Editing an antibody against SrrA

The target is the transcriptional regulatory protein SrrA: MTVTAAGQVVSLTVREFEILALLMSNPQKVFTRAQLYEEVWGEEFFGDDNTVNVHVSNLRSKLNRACGTEYIKTVWGIGFKMNEL

The starting antibody Fv, numbered sequentially along each chain, is: VH: EVQLVESGGDLVKPGGSLKLSCAASGFTSSNPWMSWVRQTPDKRLEWVATILYSGSNTYYPDTVKGRFTISRDNAKNTLYLQMSSLKSEDTAMYYCTRGLPGDIFLRRLMYYWGQGTSVTVSS VL: NIMMTQSPSSLAVSAGEKVTMNCKSSQSLLLKILGKNFLAWYQQKPGQSPKLLIYWASNRASGVPDRFTGSGSGTDFTLTISSVQTEDLAVYYCHQNGFFYTYTFGGGTKLEIK

Structure prediction before any mutation:
Amino acid sequence: MTVTAAGQVVSLTVREFEILALLMSNPQKVFTRAQLYEEVWGEEFFGDDNTVNVHVSNLRSKLNRACGTEYIKTVWGIGFKMNEL
Amino acid sequence: EVQLVESGGDLVKPGGSLKLSCAASGFTSSNPWMSWVRQTPDKRLEWVATILYSGSNTYYPDTVKGRFTISRDNAKNTLYLQMSSLKSEDTAMYYCTRGLPGDIFLRRLMYYWGQGTSVTVSS
Amino acid sequence: NIMMTQSPSSLAVSAGEKVTMNCKSSQSLLLKILGKNFLAWYQQKPGQSPKLLIYWASNRASGVPDRFTGSGSGTDFTLTISSVQTEDLAVYYCHQNGFFYTYTFGGGTKLEIK
């Protein structure tokens, strides 16, 4: 999956793309790990799975490396949202 | 093979309540978004509600927010719409919809449609 | 609050003719970072439920004949039927499909066959 961010082509896995797409679809919403997991994986979230954190970290790294811009904000104790850009 | 079958439409008086059901069958995988869409007598289509897989994420237009509640029972493969404080402008054919498997944008498409159930709000 | 406006509201043509109908949105449906226009077209034949024809502005859904073509980007979109057949008698709706957890349909274009 590829996207264009700030004129740069970025290659994403399917899960990274879906996380980005979900965050962008409601940029003001803070998504909890459970919400991201259940929407993207289509399965019930059990609360102790680190899967979302790993995929968000990878997505964040790829966007930062390509664009030098922090597109994703961590809202500590709550979840993730799009950064205002 | 894939089917969505709505039921529960009726004639109700203004201010009344009604609960619609949508039975889903023939789906083999994925966790699509499900929605209710209504078609008014003038043939206009209006989105009414959307629910995500877990049932904890629901979305409504302002026209029905606070009066309608979408819910789902994944064990029964059934979608519900609880309607209250019904108005004459709620008169419509109510359709249940479901997305395609695939990426998140395919899962939010209104691809599968039931046959609809008719709701009439009249004094 | 994305408004969708369709034109014309109705038209009548002979079988074999080319038909063009338009849909305009009040906001751009092009999400530049994804390169996608979040616009769909639906066909509703008399007595039937709506059926998806086109998604992402120009992608034909499975089983949709080649005579149906979606085009346009941003705020202006077109559905074209290159050679209308009698079974194409229907109302056609455009639909913005999922910005900010909202969905909006156009008012429809009714196609009649002379």
């Amino acid at each position: 999956m590829t996207v264009t961010a700030a004129g740069q082509v970025v290659s994403l896995t399917v899960r990274e793309f879906e996380i980005l797409a979900l965050l962008m679809s409601n940029p003001q919403k803070v998504f909890t790990r459970a919400q991201l997991y259940e929407e993207v994986w289509g399965e019930e979230f059990f609360g102790d799975d680190n899967t979302v954190n790993v995929h968000v970290s990878n997505l964040r790294s790829k966007l930062n490396r390509a664009c030098g811009t922090e597109y994703i904000k961590t809202v500590w104790g709550i979840g993730f949202k799009m950064n205002e850009l | 093979e894939v089917q969505l079958v709505e039921s529960g439409g009726d004639l109700v008086k203004p201010g009344g309540s009604l609960k619609l059901s949508c039975a889903a069958s023939g789906f083999t995988s994925s966790n699509p978004w499900m929605s209710w869409v209504r078609q008014t007598p003038d043939k206009r289509l209006e989105w009414v509600a959307t629910i995500l897989y877990s049932g904890s994420n629901t979305y409504y237009p302002d026209t029905v927010k606070g009066r309608f509640t979408i819910s789902r029972d994944n064990a029964k493969n059934t979608l519900y719409l609880q309607m209250s404080s019904l108005k004459s402008e709620d008169t419509a054919m109510y359709y249940c919809t479901r997305g395609l498997p695939g990426d998140i944008f395919l899962r939010r498409l209104m691809y599968y449609w039931g046959q609809g159930t008719s709701v009439t709000v009249s004094s | 609050n994305i408004m969708m406006t369709q034109s014309p509201s109705s038209l009548a043509v002979s079988a074999g003719e080319k038909v063009t109908m338009n849909c305009k949105s009040s906001q751009s449906l092009l999400l530049k970072i994804l390169g996608k226009n979040f616009l769909a077209w639906y066909q509703q034949k008399p007595g039937q439920s709506p059926k998806l024809l086109i998604y992402w502005a120009s992608n034909r859904a499975s089983g949709v004949p080649d005579r149906f073509t979606g085009s346009g980007s941003g705020t202006d979109f077109t559905l074209t039927i290159s050679s209308v057949q009698t079974e194409d008698l229907a109302v056609y709706y455009c639909h913005q499909n999922g910005f900010f957890y909202t969905y909006t349909f156009g008012g429809g274009t009714k196609l009649e066959i002379k």

All structures and binding outcomes here are a model's predictions, not measurements.

What does heavy-chain Y53R do in CDR-H2? Predicted affinity is about the same, so the starting sequence remains the working design. The tyrosine rests against target E43, whereas arginine lies against target E39 and hydrogen-bonds to its backbone. Despite the acidic surroundings, the added positive charge finds no salt bridge.

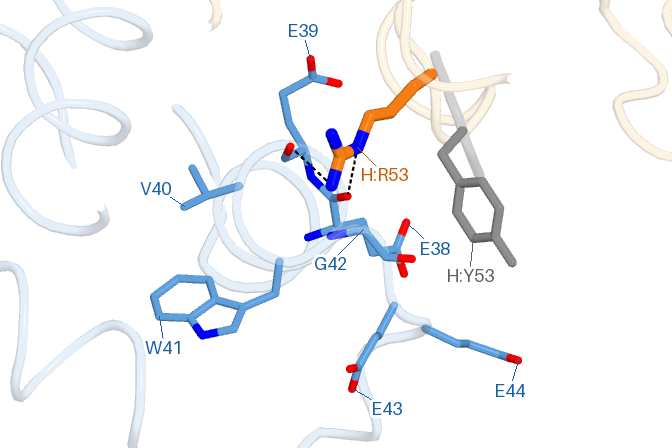
Heavy-chain Y53R near target E39 and E43, with the old side chain gray, the new one orange and target residues blue. Dashes in these pictures mark polar contacts in a single prediction; some don't hold up in repeat predictions, and the text doesn't count them.

Does a small, neutral amide, heavy-chain Y53N, fare differently? It too is level with the working design by the score, and is set aside. A hydrogen bond to the backbone of target G42 replaces the contact with target E43, while heavy-chain W33 leaves target E39. This position seems to accept quite different side chains.

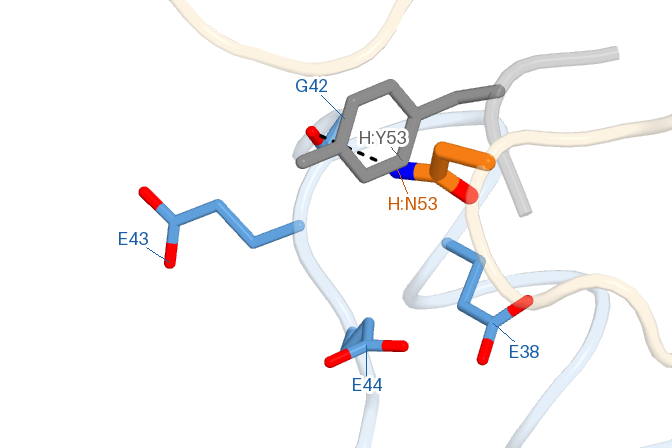
Heavy-chain Y53N beside target G42 and E43.

What follows from heavy-chain I104M in CDR-H3? Predicted binding is stronger, and the edit enters the working design. Methionine keeps isoleucine's contacts with target E18 and L22 and also reaches E39 and V40, probably because it is longer and more flexible. Elsewhere, light-chain L31 meets target S25 and light-chain I33 meets target F17, although heavy-chain F105 lets go of target F17 and A21.

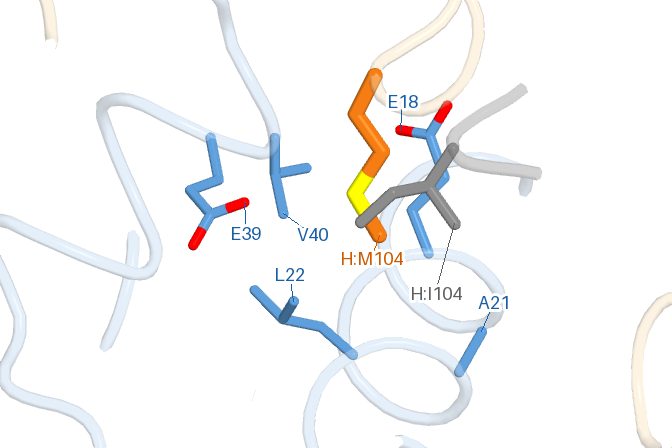
Heavy-chain I104M among target E18, L22, E39 and V40.

How does CDR-H1 respond to heavy-chain P32D? Predicted affinity is lower, so proline stays. It sits against target G42, while aspartate finds no lasting partner. Heavy-chain Y53 also loses a backbone hydrogen bond to target E38, though heavy-chain Y59 gains a bond to target E39. The cost may come from loosening the loop or from bringing negative charge toward an acidic stretch.

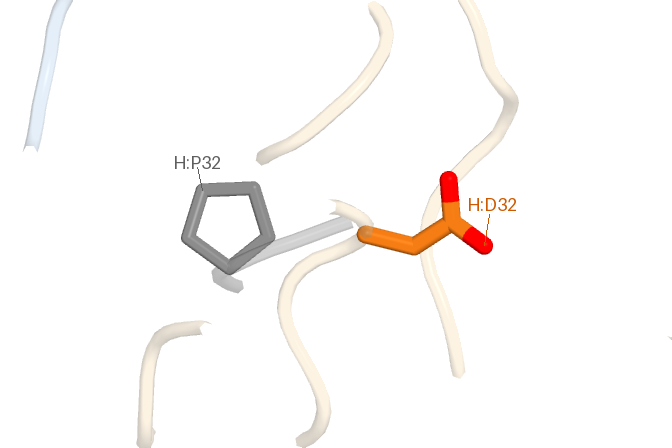
Heavy-chain P32D, with the old binder laid onto the new pose and no target residue close enough to draw.

What happens when heavy-chain R107E reverses a charge in CDR-H3? Predicted binding is far weaker, and the edit is dropped. Arginine hydrogen-bonds to the backbone of target E39 and V40 and touches G42. With glutamate, the antibody cannot be placed reliably, so there are no new contacts to interpret. Glutamate cannot donate those hydrogen bonds and is probably repelled by the target's nearby acids.

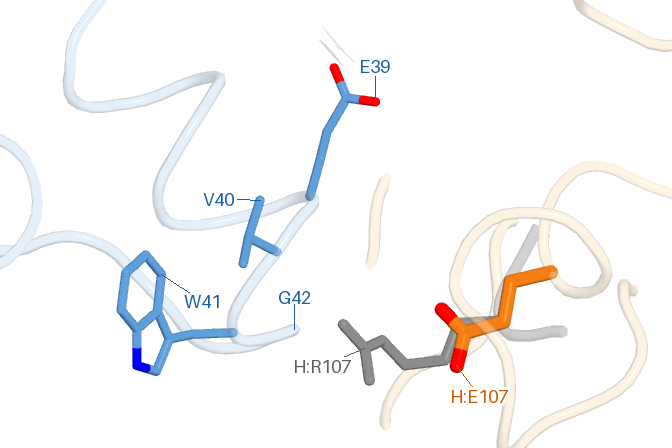
Heavy-chain R107E with target E39, V40, W41 and G42.

Does light-chain F99L in CDR-L3 make a difference? It is superior by the score and joins the working design. Phenylalanine has no consistent contact with the target, but leucine's backbone hydrogen-bonds to target N26. Because the bond uses the main chain, the smaller side chain may help by letting the loop settle differently. Heavy-chain F105 also regains target A21, while heavy-chain Y53 and R107 lose touch with target E44 and G42, respectively.

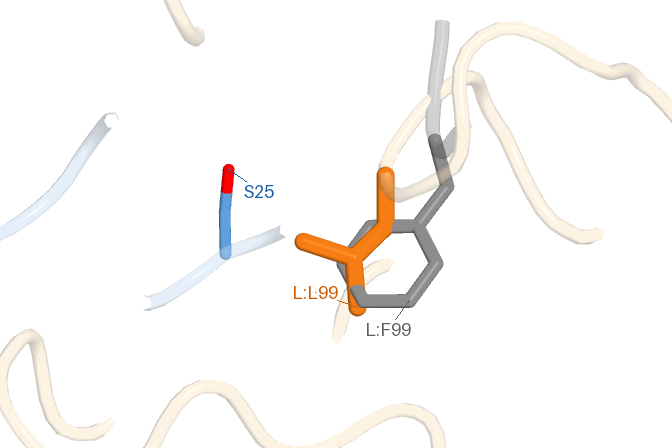
Light-chain F99L near target S25.

What comes of placing an acid in CDR-L1 with light-chain L31D? Predicted affinity is lower, and leucine is retained. Leucine lies against target S25, whereas aspartate only grazes A21 and S25, and light-chain I33 loses target V3. A short, charged side chain is costly to pull out of water and appears to get little in return here.

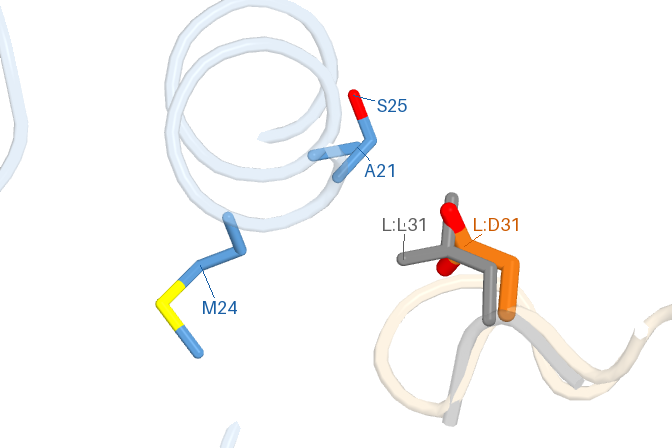
Light-chain L31D beside target A21, M24 and S25.

And if light-chain I33A trims a side chain in the same loop? The result is far inferior by the score and is discarded. Isoleucine covers a hydrophobic patch formed by target V3, F17, L20, A21 and M24, of which alanine reaches only M24. Uncovering that patch is the likely cause. In addition, light-chain L99 loses its bond to target N26, and heavy-chain D103 comes close to the like charge of target E18.

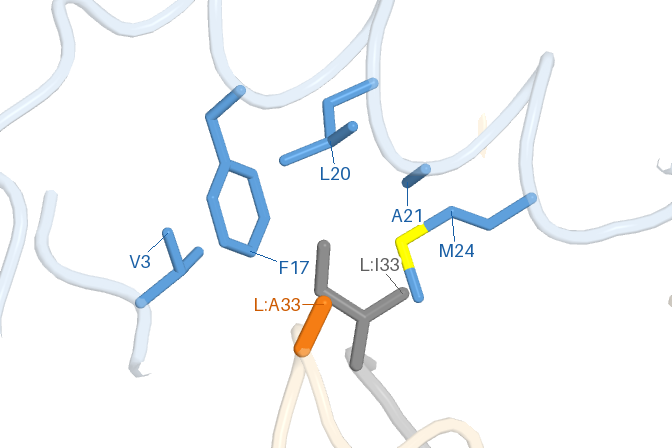
Light-chain I33A with target V3, F17, L20, A21 and M24.

What does an added hydroxyl, light-chain F100Y, do in CDR-L3? Predicted binding is essentially unchanged, so the working design keeps phenylalanine. Either ring merely brushes target S25 and N26, and the hydroxyl finds no target partner. Heavy-chain N31 and L52 lose their contacts with target G42 and E38 at no evident cost.

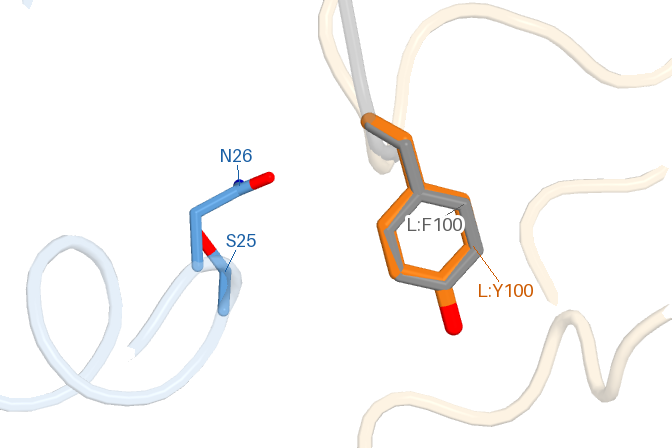
Light-chain F100Y next to target S25 and N26.

How does a charged replacement, light-chain I33D, compare with the working design? Its predicted affinity is far lower, and it is not kept. Aspartate leaves the hydrophobic patch for target M1 and T2, hydrogen-bonding to the latter. The whole pose shifts, and CDR-H2 loses backbone hydrogen bonds to target E38. The new polar contacts seem a poor substitute for buried nonpolar surface.

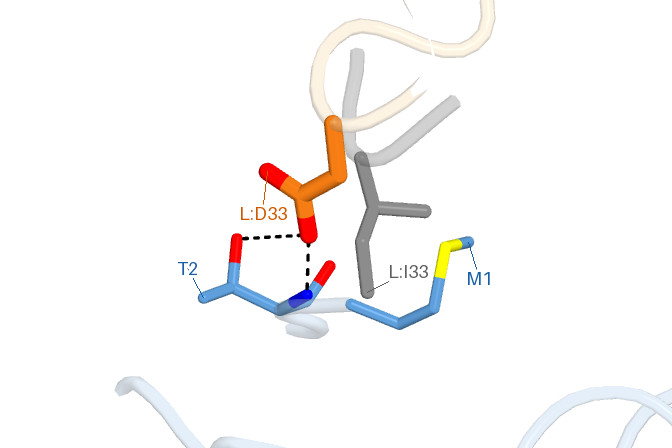
Light-chain I33D near target M1 and T2, with the old binder laid onto the new pose.

What about removing a hydroxyl from CDR-L3 with light-chain Y101F? This step gives weaker predicted binding, so tyrosine stays. Phenylalanine still lies against target N26, K29 and F31 and adds L22, but it loses both the contact and the hydrogen bond with target E39. That points to the hydroxyl as useful, although heavy-chain N31 also loses its bond to target G42.

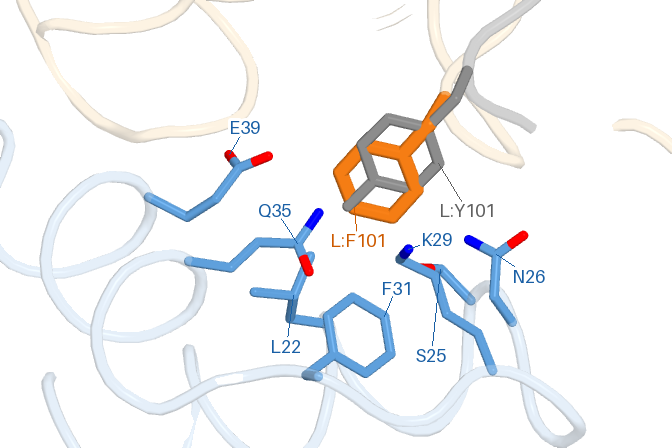
Light-chain Y101F among target L22, N26, K29, F31 and E39.

Where does an aromatic ring lead in light-chain I33Y? The variant is inferior by the score and is left behind. Tyrosine keeps target M24 but trades the rest of isoleucine's patch for target T4 and A5, and light-chain L99 again loses its bond to target N26. The ring is probably the wrong shape for the space that isoleucine fills.

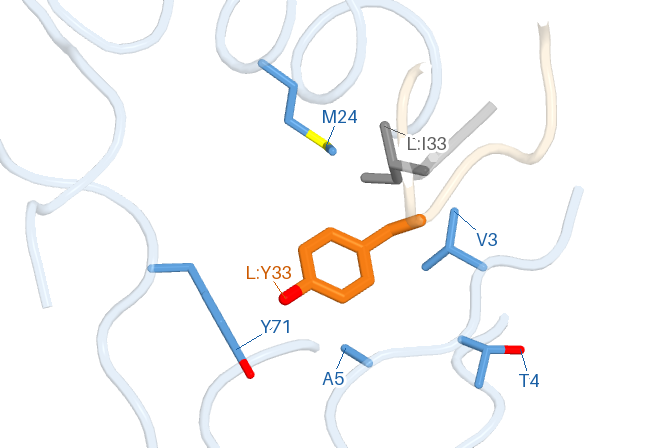
Light-chain I33Y near target T4, A5 and M24, with the old binder laid onto the new pose.

How does a neutral polar group fare in light-chain L31Q? Predicted affinity is lower, and the working design is unchanged. In place of leucine's packing, glutamine hydrogen-bonds to target S25 and the backbone of A21. Meanwhile, light-chain I33 loses target A21, and heavy-chain L52 and Y53 lose interactions with target E38. As with aspartate, a polar residue here may unsettle the packing next door.

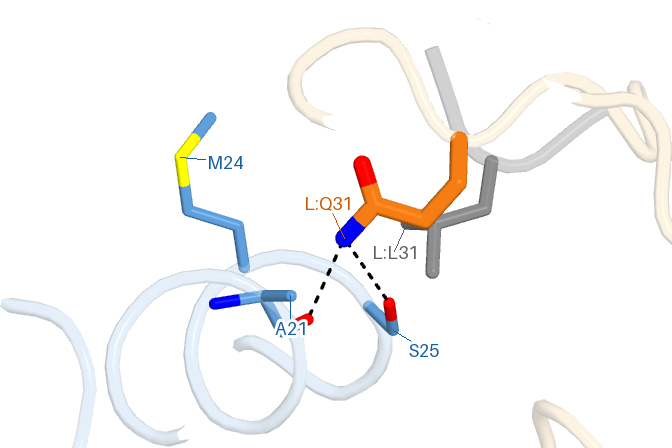
Light-chain L31Q beside target A21, M24 and S25.

Does taking an acid out of CDR-H3 with heavy-chain D103G matter? Predicted binding holds about steady, and the edit is not adopted. Aspartate only skims target E18, and glycine makes no persistent contact, so there is probably little repulsion to relieve. Heavy-chain Y53 picks up target E44 without a clear benefit.

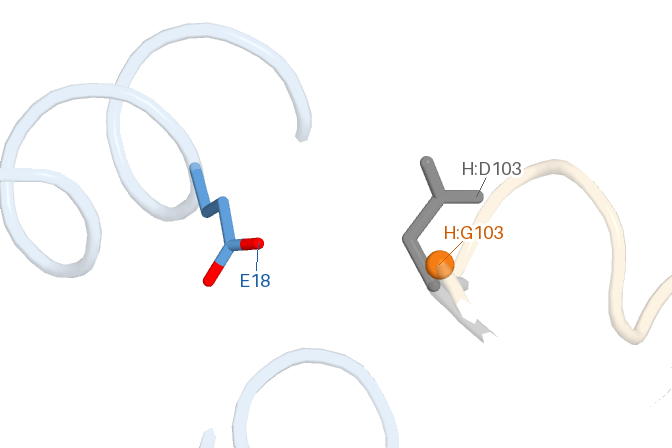
Heavy-chain D103G near target E18.

What is the effect of light-chain L34Y in CDR-L1? Predicted affinity is higher, and the working design takes the edit. Both residues lie against target F17, so the local contacts alone do not explain the gain, though one aromatic ring may suit another. Heavy-chain Y53, F105 and R107 gain contacts with target E44, L22 and G42, respectively, while heavy-chain N31, L52 and M104 give up interactions with target G42, E38 and E39.

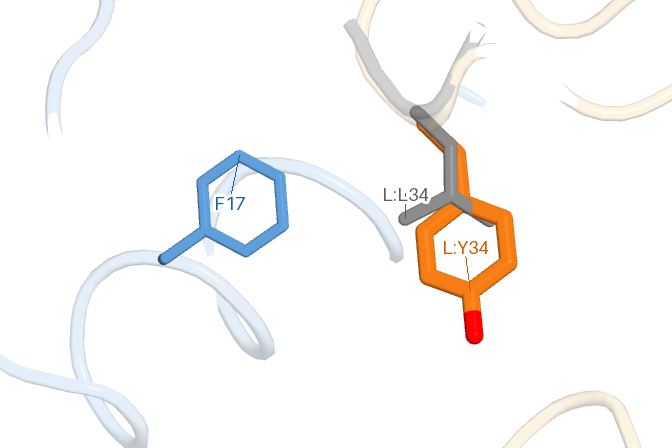
Light-chain L34Y beside target F17.

What does extra bulk in CDR-H2 do in heavy-chain S54Y? The designs are comparable by the score, so serine remains. Tyrosine keeps the backbone hydrogen bond to target E38 but exchanges serine's side-chain bond for packing against target E38, E43 and E44. Heavy-chain N31 regains target G42 while heavy-chain F105 loses target A21 and L22, and the changes appear to cancel.

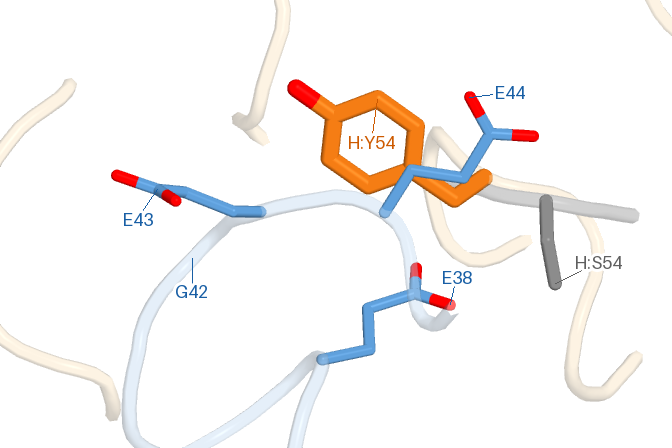
Heavy-chain S54Y with target E38, E43 and E44.

The best design overall carries heavy-chain I104M + light-chain F99L + light-chain L34Y. Its predicted binding is far stronger than the start's, and its interface is modelled with confidence.

Its sequence is: VH: EVQLVESGGDLVKPGGSLKLSCAASGFTSSNPWMSWVRQTPDKRLEWVATILYSGSNTYYPDTVKGRFTISRDNAKNTLYLQMSSLKSEDTAMYYCTRGLPGDMFLRRLMYYWGQGTSVTVSS VL: NIMMTQSPSSLAVSAGEKVTMNCKSSQSLLLKIYGKNFLAWYQQKPGQSPKLLIYWASNRASGVPDRFTGSGSGTDFTLTISSVQTEDLAVYYCHQNGLFYTYTFGGGTKLEIK

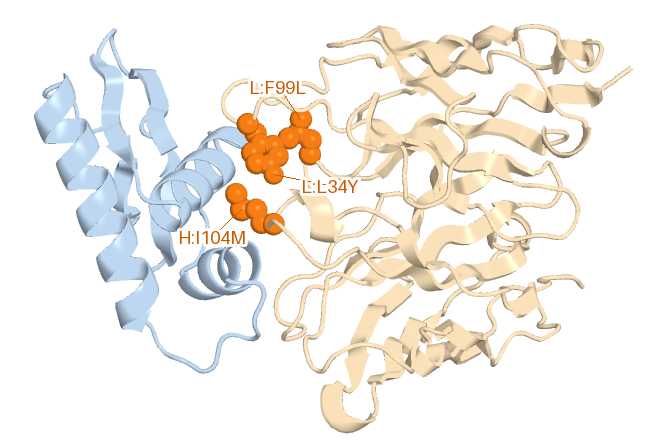
The final complex, with the target pale blue, the binder pale orange and the side chains that differ from the start as orange spheres.

On SrrA's hydrophobic surface, the predictions favor nonpolar side chains of matching shape. Light-chain I33 is central, covering target V3, F17, L20, A21 and M24, and the smaller, charged and aromatic replacements tried all lower predicted affinity. Beside it, leucine is preferred at light-chain 31 and tyrosine at light-chain 34, while a flexible methionine at heavy-chain 104 spans target E18, L22 and V40.

Around the acidic stretch, they favor hydrogen-bond donors and well-placed positive charge. Heavy-chain R107 bonds to the backbone of target E39, light-chain Y101 offers the same residue its hydroxyl, and heavy-chain R108, though never varied, forms a salt bridge with it. Leucine at light-chain 99 accompanies a backbone bond to target N26. Heavy-chain 53, 54 and 103 and light-chain 100 tolerate the edits tried. The predictions argue against acids at heavy-chain 32 and 107, and against trading nonpolar packing at light-chain 31 or 33 for polar groups, even ones that make new hydrogen bonds.